# A minibinder for a winged helix protein, variant by variant

Our target is a winged helix DNA-binding domain-containing protein from Actinomycetes.

Target sequence: MPVGPDDTGGLDPVVHPIARLSICALLASGAEWLDFAAVRDSTGLSDSALSKHARTLEDAGYLEVRKGAVGRRPRTWFRLTPTGLRRYTAHVAALRALTT

Starting binder: MSLKEILKEVMGDFVEEAKKQNKKDPEGGKKVIEAIKKGWEKVKKKGSEDLQHIFLGLALLFALYFKKNGVDTSEFFGEIQKKMKDLQ

Co-folded model of the target and the binder:
Amino acid sequence: MPVGPDDTGGLDPVVHPIARLSICALLASGAEWLDFAAVRDSTGLSDSALSKHARTLEDAGYLEVRKGAVGRRPRTWFRLTPTGLRRYTAHVAALRALTT
Amino acid sequence: MSLKEILKEVMGDFVEEAKKQNKKDPEGGKKVIEAIKKGWEKVKKKGSEDLQHIFLGLALLFALYFKKNGVDTSEFFGEIQKKMKDLQ
């Protein structure tokens, strides 16, 4: 459990990998729901990497995954949960503390 | 060399170049990118995978800060994405 600044504190292991940090940062910055392609293209992740990391974030309670269709095509959308936004924000603060 | 010492070396240069960028120097963005590339090479040689993730995370946060301040960070994000793929 990350807990304040110490050798391990403050960094959230769910958010720590750069791929998951990138997903969280994107989703925290603007539109509440983004579809799979938008997240993939903005982060530069492969389809398989995005699916894997999104599943990890969802399993941790940080990410909501919504499935549906636009016309005849299946679509997947992502949004940070309130927990995910809070944990991302705490993780960012912990990262910044390493530079002071 | 400790994690903080490595990060201060790389991020200190980054911060100093960012201060210069507030003066609208079009070459400053390239100097920031060069500093990150040099820091990444040091991190790869001596850093754990955890240090690599921390370094790229800090680079991402600074890129987002500069983008909000009107700096063109497209090449910067591209470099982060390239290095992120090496960690996948």

Every structure and every verdict on binding here comes from prediction, and none has been measured.

## Binder helices 3 and 4

Grafting I54L onto the starting binder, our parent sequence for now, greatly loosens its predicted grip on the target. In binder helix 3, I54 rests against the target's L11 and H16. With leucine there, the model cannot place the binder with any confidence. These side chains are isomers, so we can infer that shape matters here, perhaps because isoleucine branches closer to the backbone.

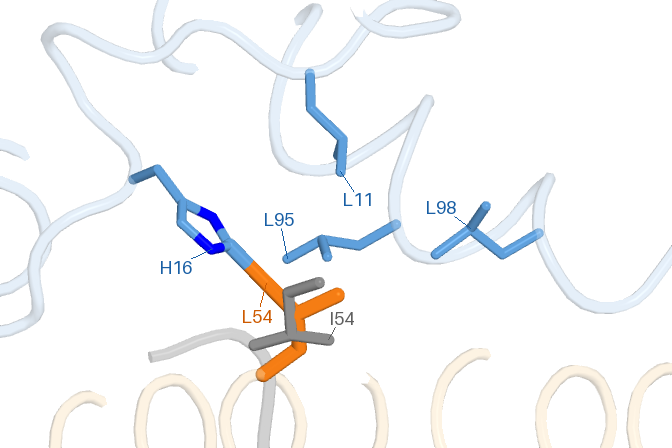
I54L with target residues L11, H16, L95 and L98, the old side chain in gray, the new one in orange and the target's residues in blue. Throughout, dashed lines are the polar contacts of just the one model drawn; the discussion ignores those that don't recur across predictions.

With L60P, predicted binding suffers badly. Binder L60, further along helix 3, lies against the target's L21 and S22, and the proline variant has no reliable docked position. Proline removes much of the hydrophobic surface and also lacks the backbone amide hydrogen that a helix relies on. Either loss could be responsible.

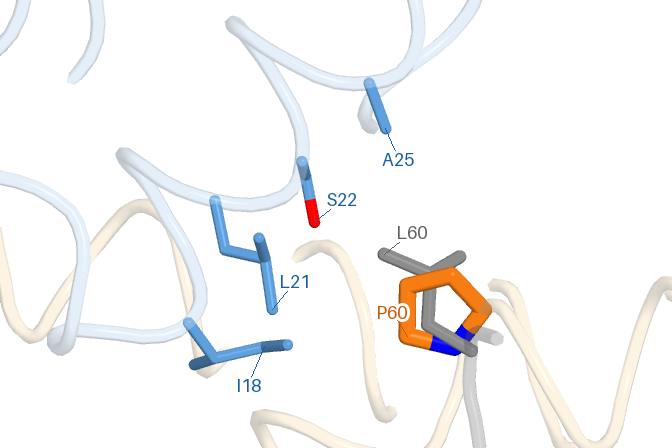
L60P, laid onto the parent's pose, with target residues I18, L21, S22 and A25.

According to the structural model, Q81Y sharply decreases binding. From helix 4, binder Q81 hydrogen-bonds to the backbone of target S42 and leans on target T43. Tyrosine loses that bond and only grazes T43, and the binder shifts its position. Presumably a rigid ring cannot put a donor where glutamine's flexible amide does.

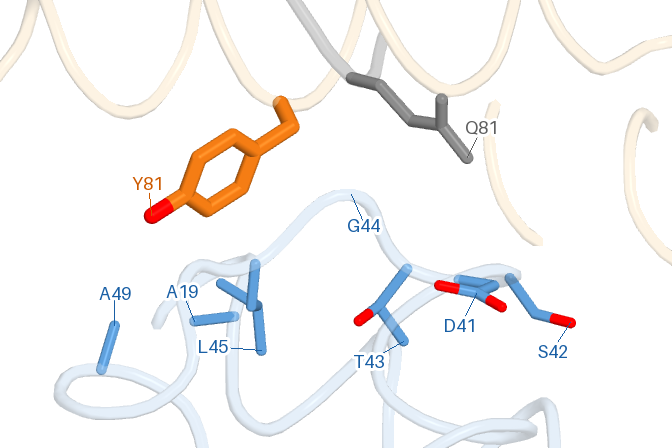
Q81Y beside the target stretch from D41 to L45.

Putting M84Y into the parent sequence loosens its modelled grip. Binder M84, also in helix 4, nestles among the target's I18, A19 and L45. Tyrosine keeps I18 and L45, trades A19 for S22, and hydrogen-bonds to the backbone of target T43. Notice that a new hydrogen bond is no guarantee of a better design: the slender methionine may simply fit this nonpolar patch better.

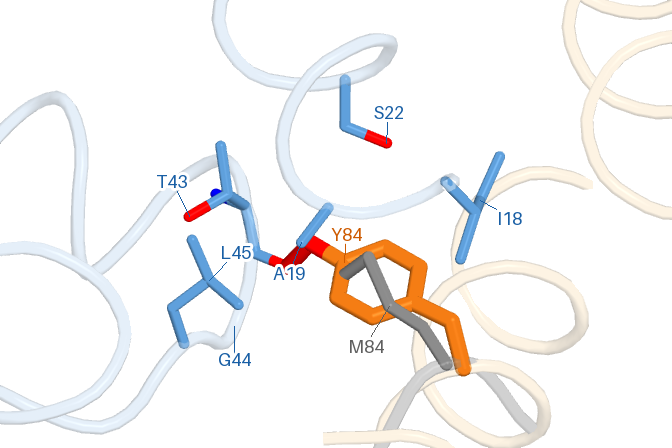
M84Y among target residues I18, A19, S22, T43, G44 and L45.

On the matter of D50E/L58F, predicted binding suffers heavily. Both mutations are in binder helix 3, where D50 hydrogen-bonds to target H16 and L58 touches target L95 and T99. The variant yields no trustworthy complex. A longer acid might misalign the hydrogen bond, or a ring might crowd the target's helix, but we cannot separate the two.

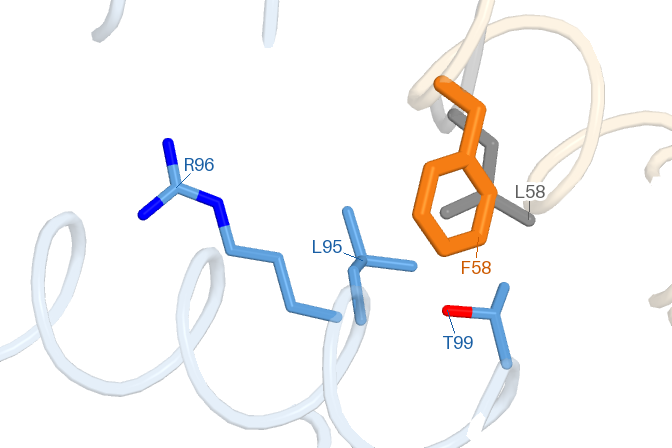
The L58F mutation with target residues L95, R96 and T99.

The model says that L56Y greatly decreases binding. In helix 3, binder L56 contacts target I18, and tyrosine does too. The losses appear elsewhere: binder D50 gives up its hydrogen bond to target H16, and binder M84 parts from target A19 and L45. This suggests that the larger ring is accommodated at the expense of surrounding contacts.

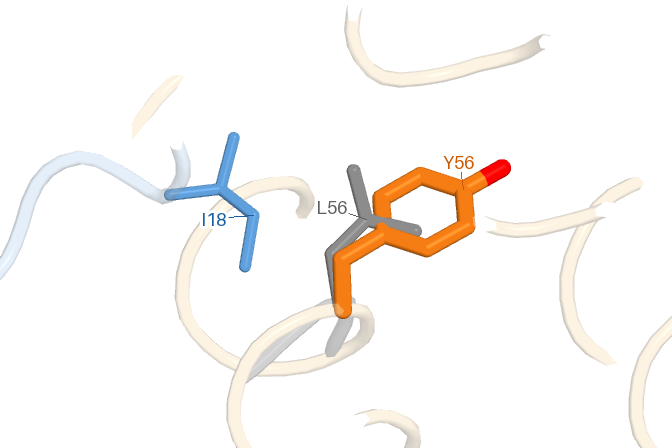
L56Y next to target residue I18.

Grafting D50E/L56Y onto the parent sequence leaves its predicted grip far looser. The parent reaches target H16 through D50 and target I18 through L56, whereas this variant has no convincing placement at all. L56Y is already damaging alone, so we learn little about D50E beyond its failure to rescue the tyrosine.

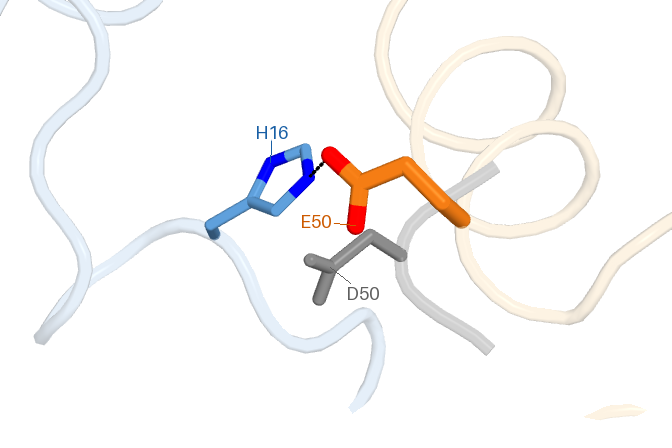
The D50E mutation with target residue H16.

## Contacts around target L98 and I18

As for K4W, computed binding suffers. Binder K4, in helix 1, lies alongside target L98. Tryptophan preserves that contact, and binder M11 even picks up target T99, so the contacts do not explain the decline. One possibility is that this spot near the end of the chain prefers a flexible, charged side chain.

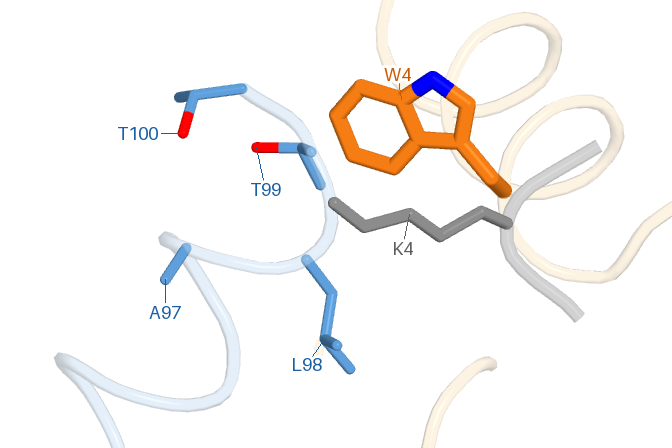
K4W with target residues A97, L98, T99 and T100.

According to the model, L60Q decreases binding severely. The binder's leucine meets target L21 and S22, but with glutamine the whole docking becomes uncertain. Compare this with the proline. Glutamine is comfortable in a helix, so helix breaking is unlikely to explain both results, and the shared cause is more probably the loss of leucine's hydrophobic surface.

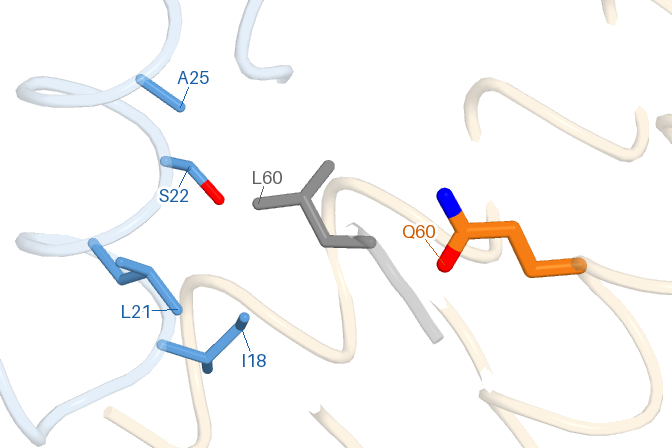
L60Q, superimposed on the parent's pose, with target residues I18, L21, S22 and A25.

Adding H53N/M84L to the parent sequence weakens its expected hold. In binder helix 3, asparagine does what H53 does, touching target H16 and P17 and hydrogen-bonding to the backbone of target I18. Leucine at binder position 84 keeps target I18 and A19 but exchanges L45 for T43, while binder Q81 gains a hydrogen bond to the backbone of target D41. Losing the histidine ring or the L45 contact might be costly, but neither mutation is tested alone.

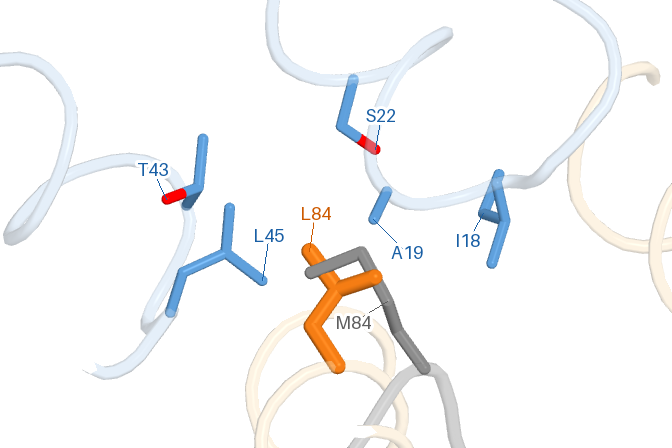
The M84L mutation among target residues I18, A19, S22, T43 and L45.

## The target's C-terminal helix

With V15I/Y65E, predicted binding improves. Neither V15 in binder helix 1 nor Y65 in binder helix 3 has a lasting contact with the target. Isoleucine, larger by one carbon, now reaches target T99, and glutamate forms a salt bridge with the positively charged R96 of the target. Both plausibly extend the interface, although we cannot divide the credit. This variant becomes the parent sequence.

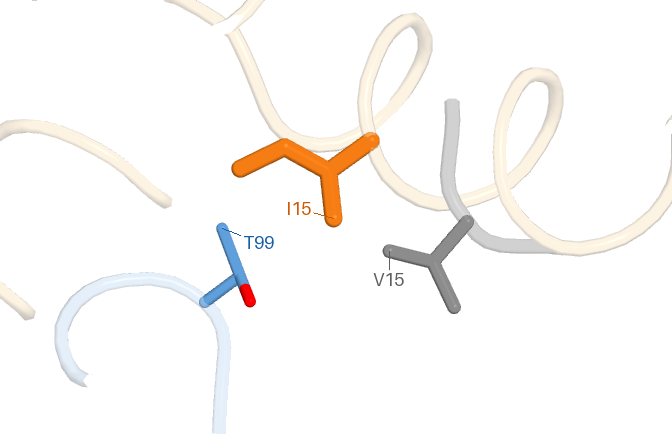
The V15I mutation with target residue T99, the earlier binder laid onto the new pose.

In the structural model, L58M/M84S leaves binding about where it is. Methionine at binder position 58 keeps target T99 and swaps L95 for L98. Serine at binder position 84 retains only target I18, but its neighbors step in: binder L87 meets I18, and binder Q88 touches target L45 and hydrogen-bonds to the backbone of target G44. Gains and losses may cancel, and neither mutation is carried forward.

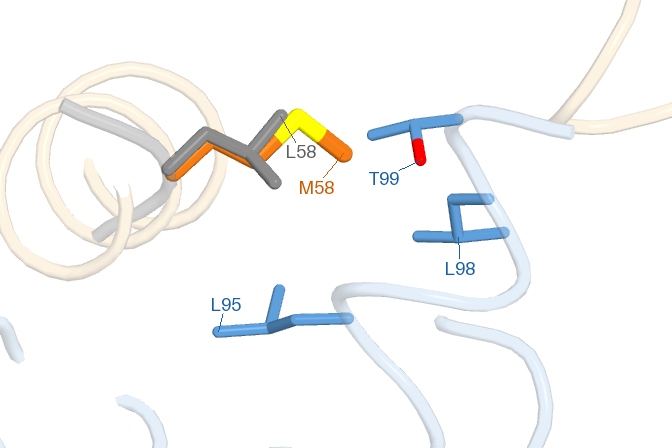
The L58M mutation with target residues L95, L98 and T99.

Grafting L58Y onto the parent sequence loosens its predicted grip. Tyrosine keeps leucine's contacts with target L95 and T99, adds R96, and hydrogen-bonds to the L95 backbone, while binder I54 gains target L98. None of that accounts for a decline. A ring may be too bulky here, which would also fit the variant containing L58F and the tolerated one containing L58M.

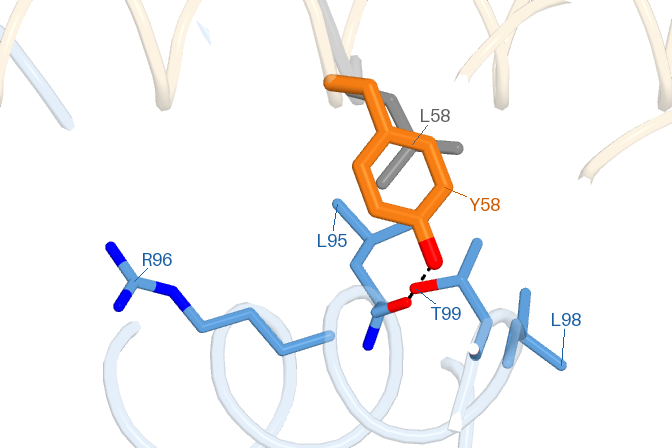
L58Y with target residues L95, R96, L98 and T99.

## Binder helices 2 and 3

On the matter of K46T, modelled binding improves. This position lies in binder helix 2, and neither lysine nor threonine makes sustained contact with the target. The effect may come through the binder's own fold or charge, but the contacts give us no explanation. K46T joins V15I/Y65E in the parent sequence.

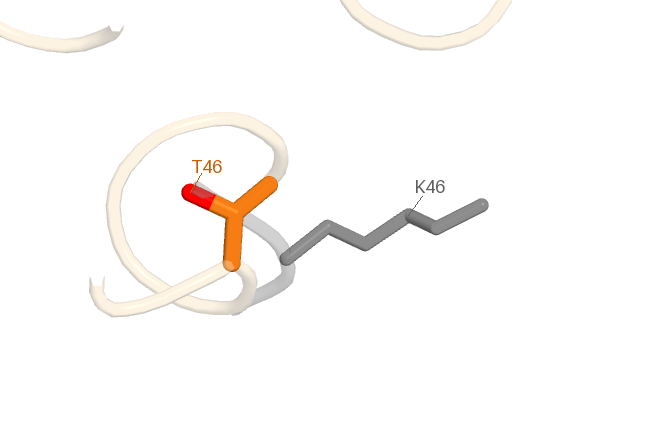
K46T on the binder, with no target residue near enough to be drawn.

According to the model, L60S greatly decreases binding. In the current parent, L60 sits against target L21, whereas serine merely brushes target I18. Binder F62 gains target T99, but binder Q81 no longer rests on target T43, and binder M84 loses target A19. As with proline and glutamine, the likely lesson is that this position needs a sizable hydrophobic side chain.

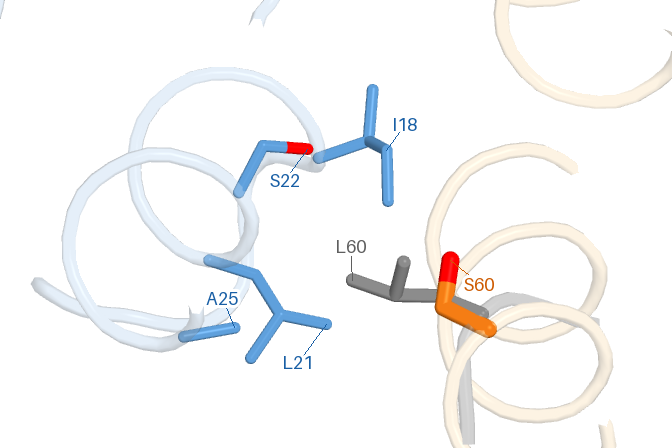
L60S with target residues I18, L21, S22 and A25.

## Binder helix 1 and the target's tail

Introducing L7V into the parent sequence improves its predicted grip. Leucine and valine both touch target L98 from binder helix 1. What changes is the neighborhood: binder K4 gains a hydrogen bond to target T100, and binder I54 now reaches L98 as well. The smaller side chain may let the end of the target settle closer. We carry L7V forward.

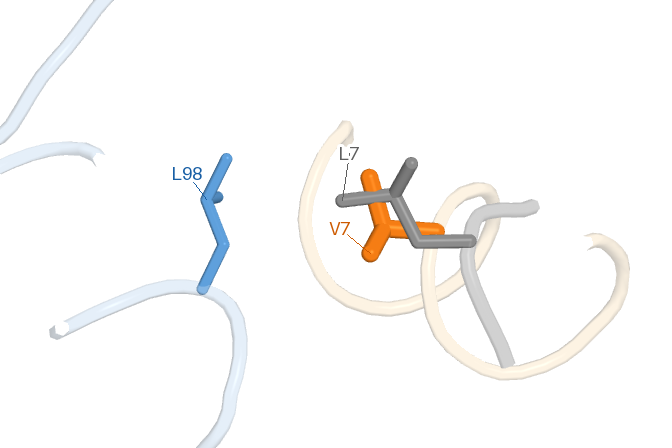
L7V next to target residue L98.

With K4R, predicted binding is essentially unaffected. Binder K4 now lies against target L98 and T100 and hydrogen-bonds to both the backbone and the side chain of T100. Arginine keeps the L98 contact and the backbone bond, which seems to be enough for another long, positive side chain to stand in. The parent sequence keeps its lysine.

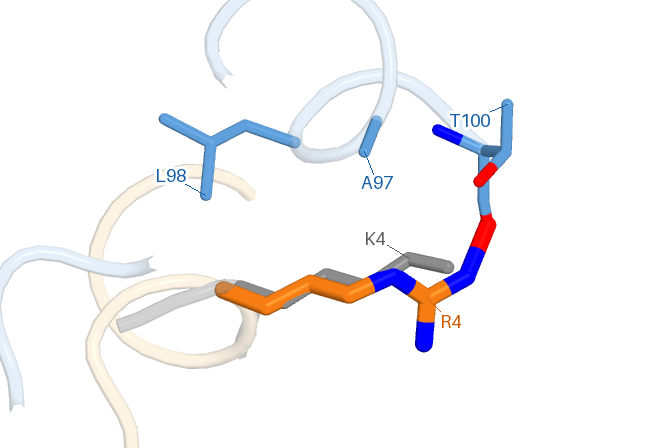
K4R with target residues A97, L98 and T100.

## The whole interface

The best design of the series carries L7V/V15I/K46T/Y65E. It is predicted to bind far better than the starting binder, and its interface is modelled with confidence.

Its sequence: MSLKEIVKEVMGDFIEEAKKQNKKDPEGGKKVIEAIKKGWEKVKKTGSEDLQHIFLGLALLFALEFKKNGVDTSEFFGEIQKKMKDLQ

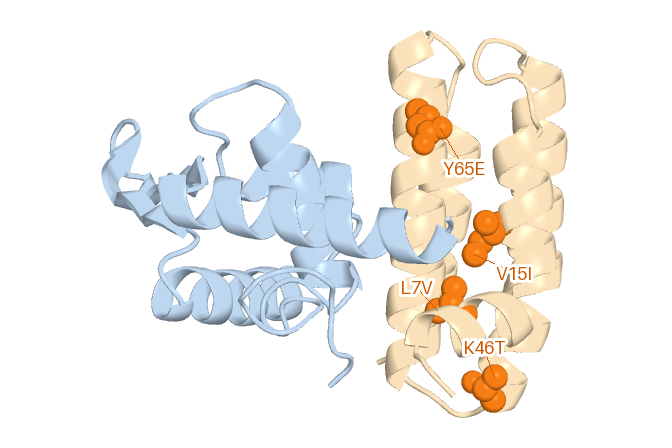
The whole final complex, with the target in pale blue, the binder in pale orange and the side chains that differ from the start as orange spheres.

So what does this target want? The predictions favor an aliphatic face on binder helix 3: I54 against target L11, H16 and L98, L56 against target I18, L58 against target L95 and T99, and L60 against target L21. Binder L61, never varied, continues that face to target V92 and L95.

Around it, the favored design has polar anchors. Binder D50 hydrogen-bonds to target H16 and binder H53 to the backbone of target I18, though neither is tested alone. In helix 4, the predictions favor glutamine at 81 for the backbone of target S42 and T43. Methionine suits position 84, although serine is tolerated alongside L58M.

Toward the target's C-terminus, they favor the compact binder V7 beside target L98, lysine or arginine at binder position 4 for target T100, and the binder pair I15 and E65, which reach target T99 and R96. Away from the interface, they prefer threonine at binder position 46.

The predictions argue against tryptophan at binder position 4, tyrosine at 56, 58, 81 or 84, proline or a polar side chain at 60, and even leucine at 54. Overall, they favor preserving the shape of the hydrophobic center while adding well-matched contacts at its edge.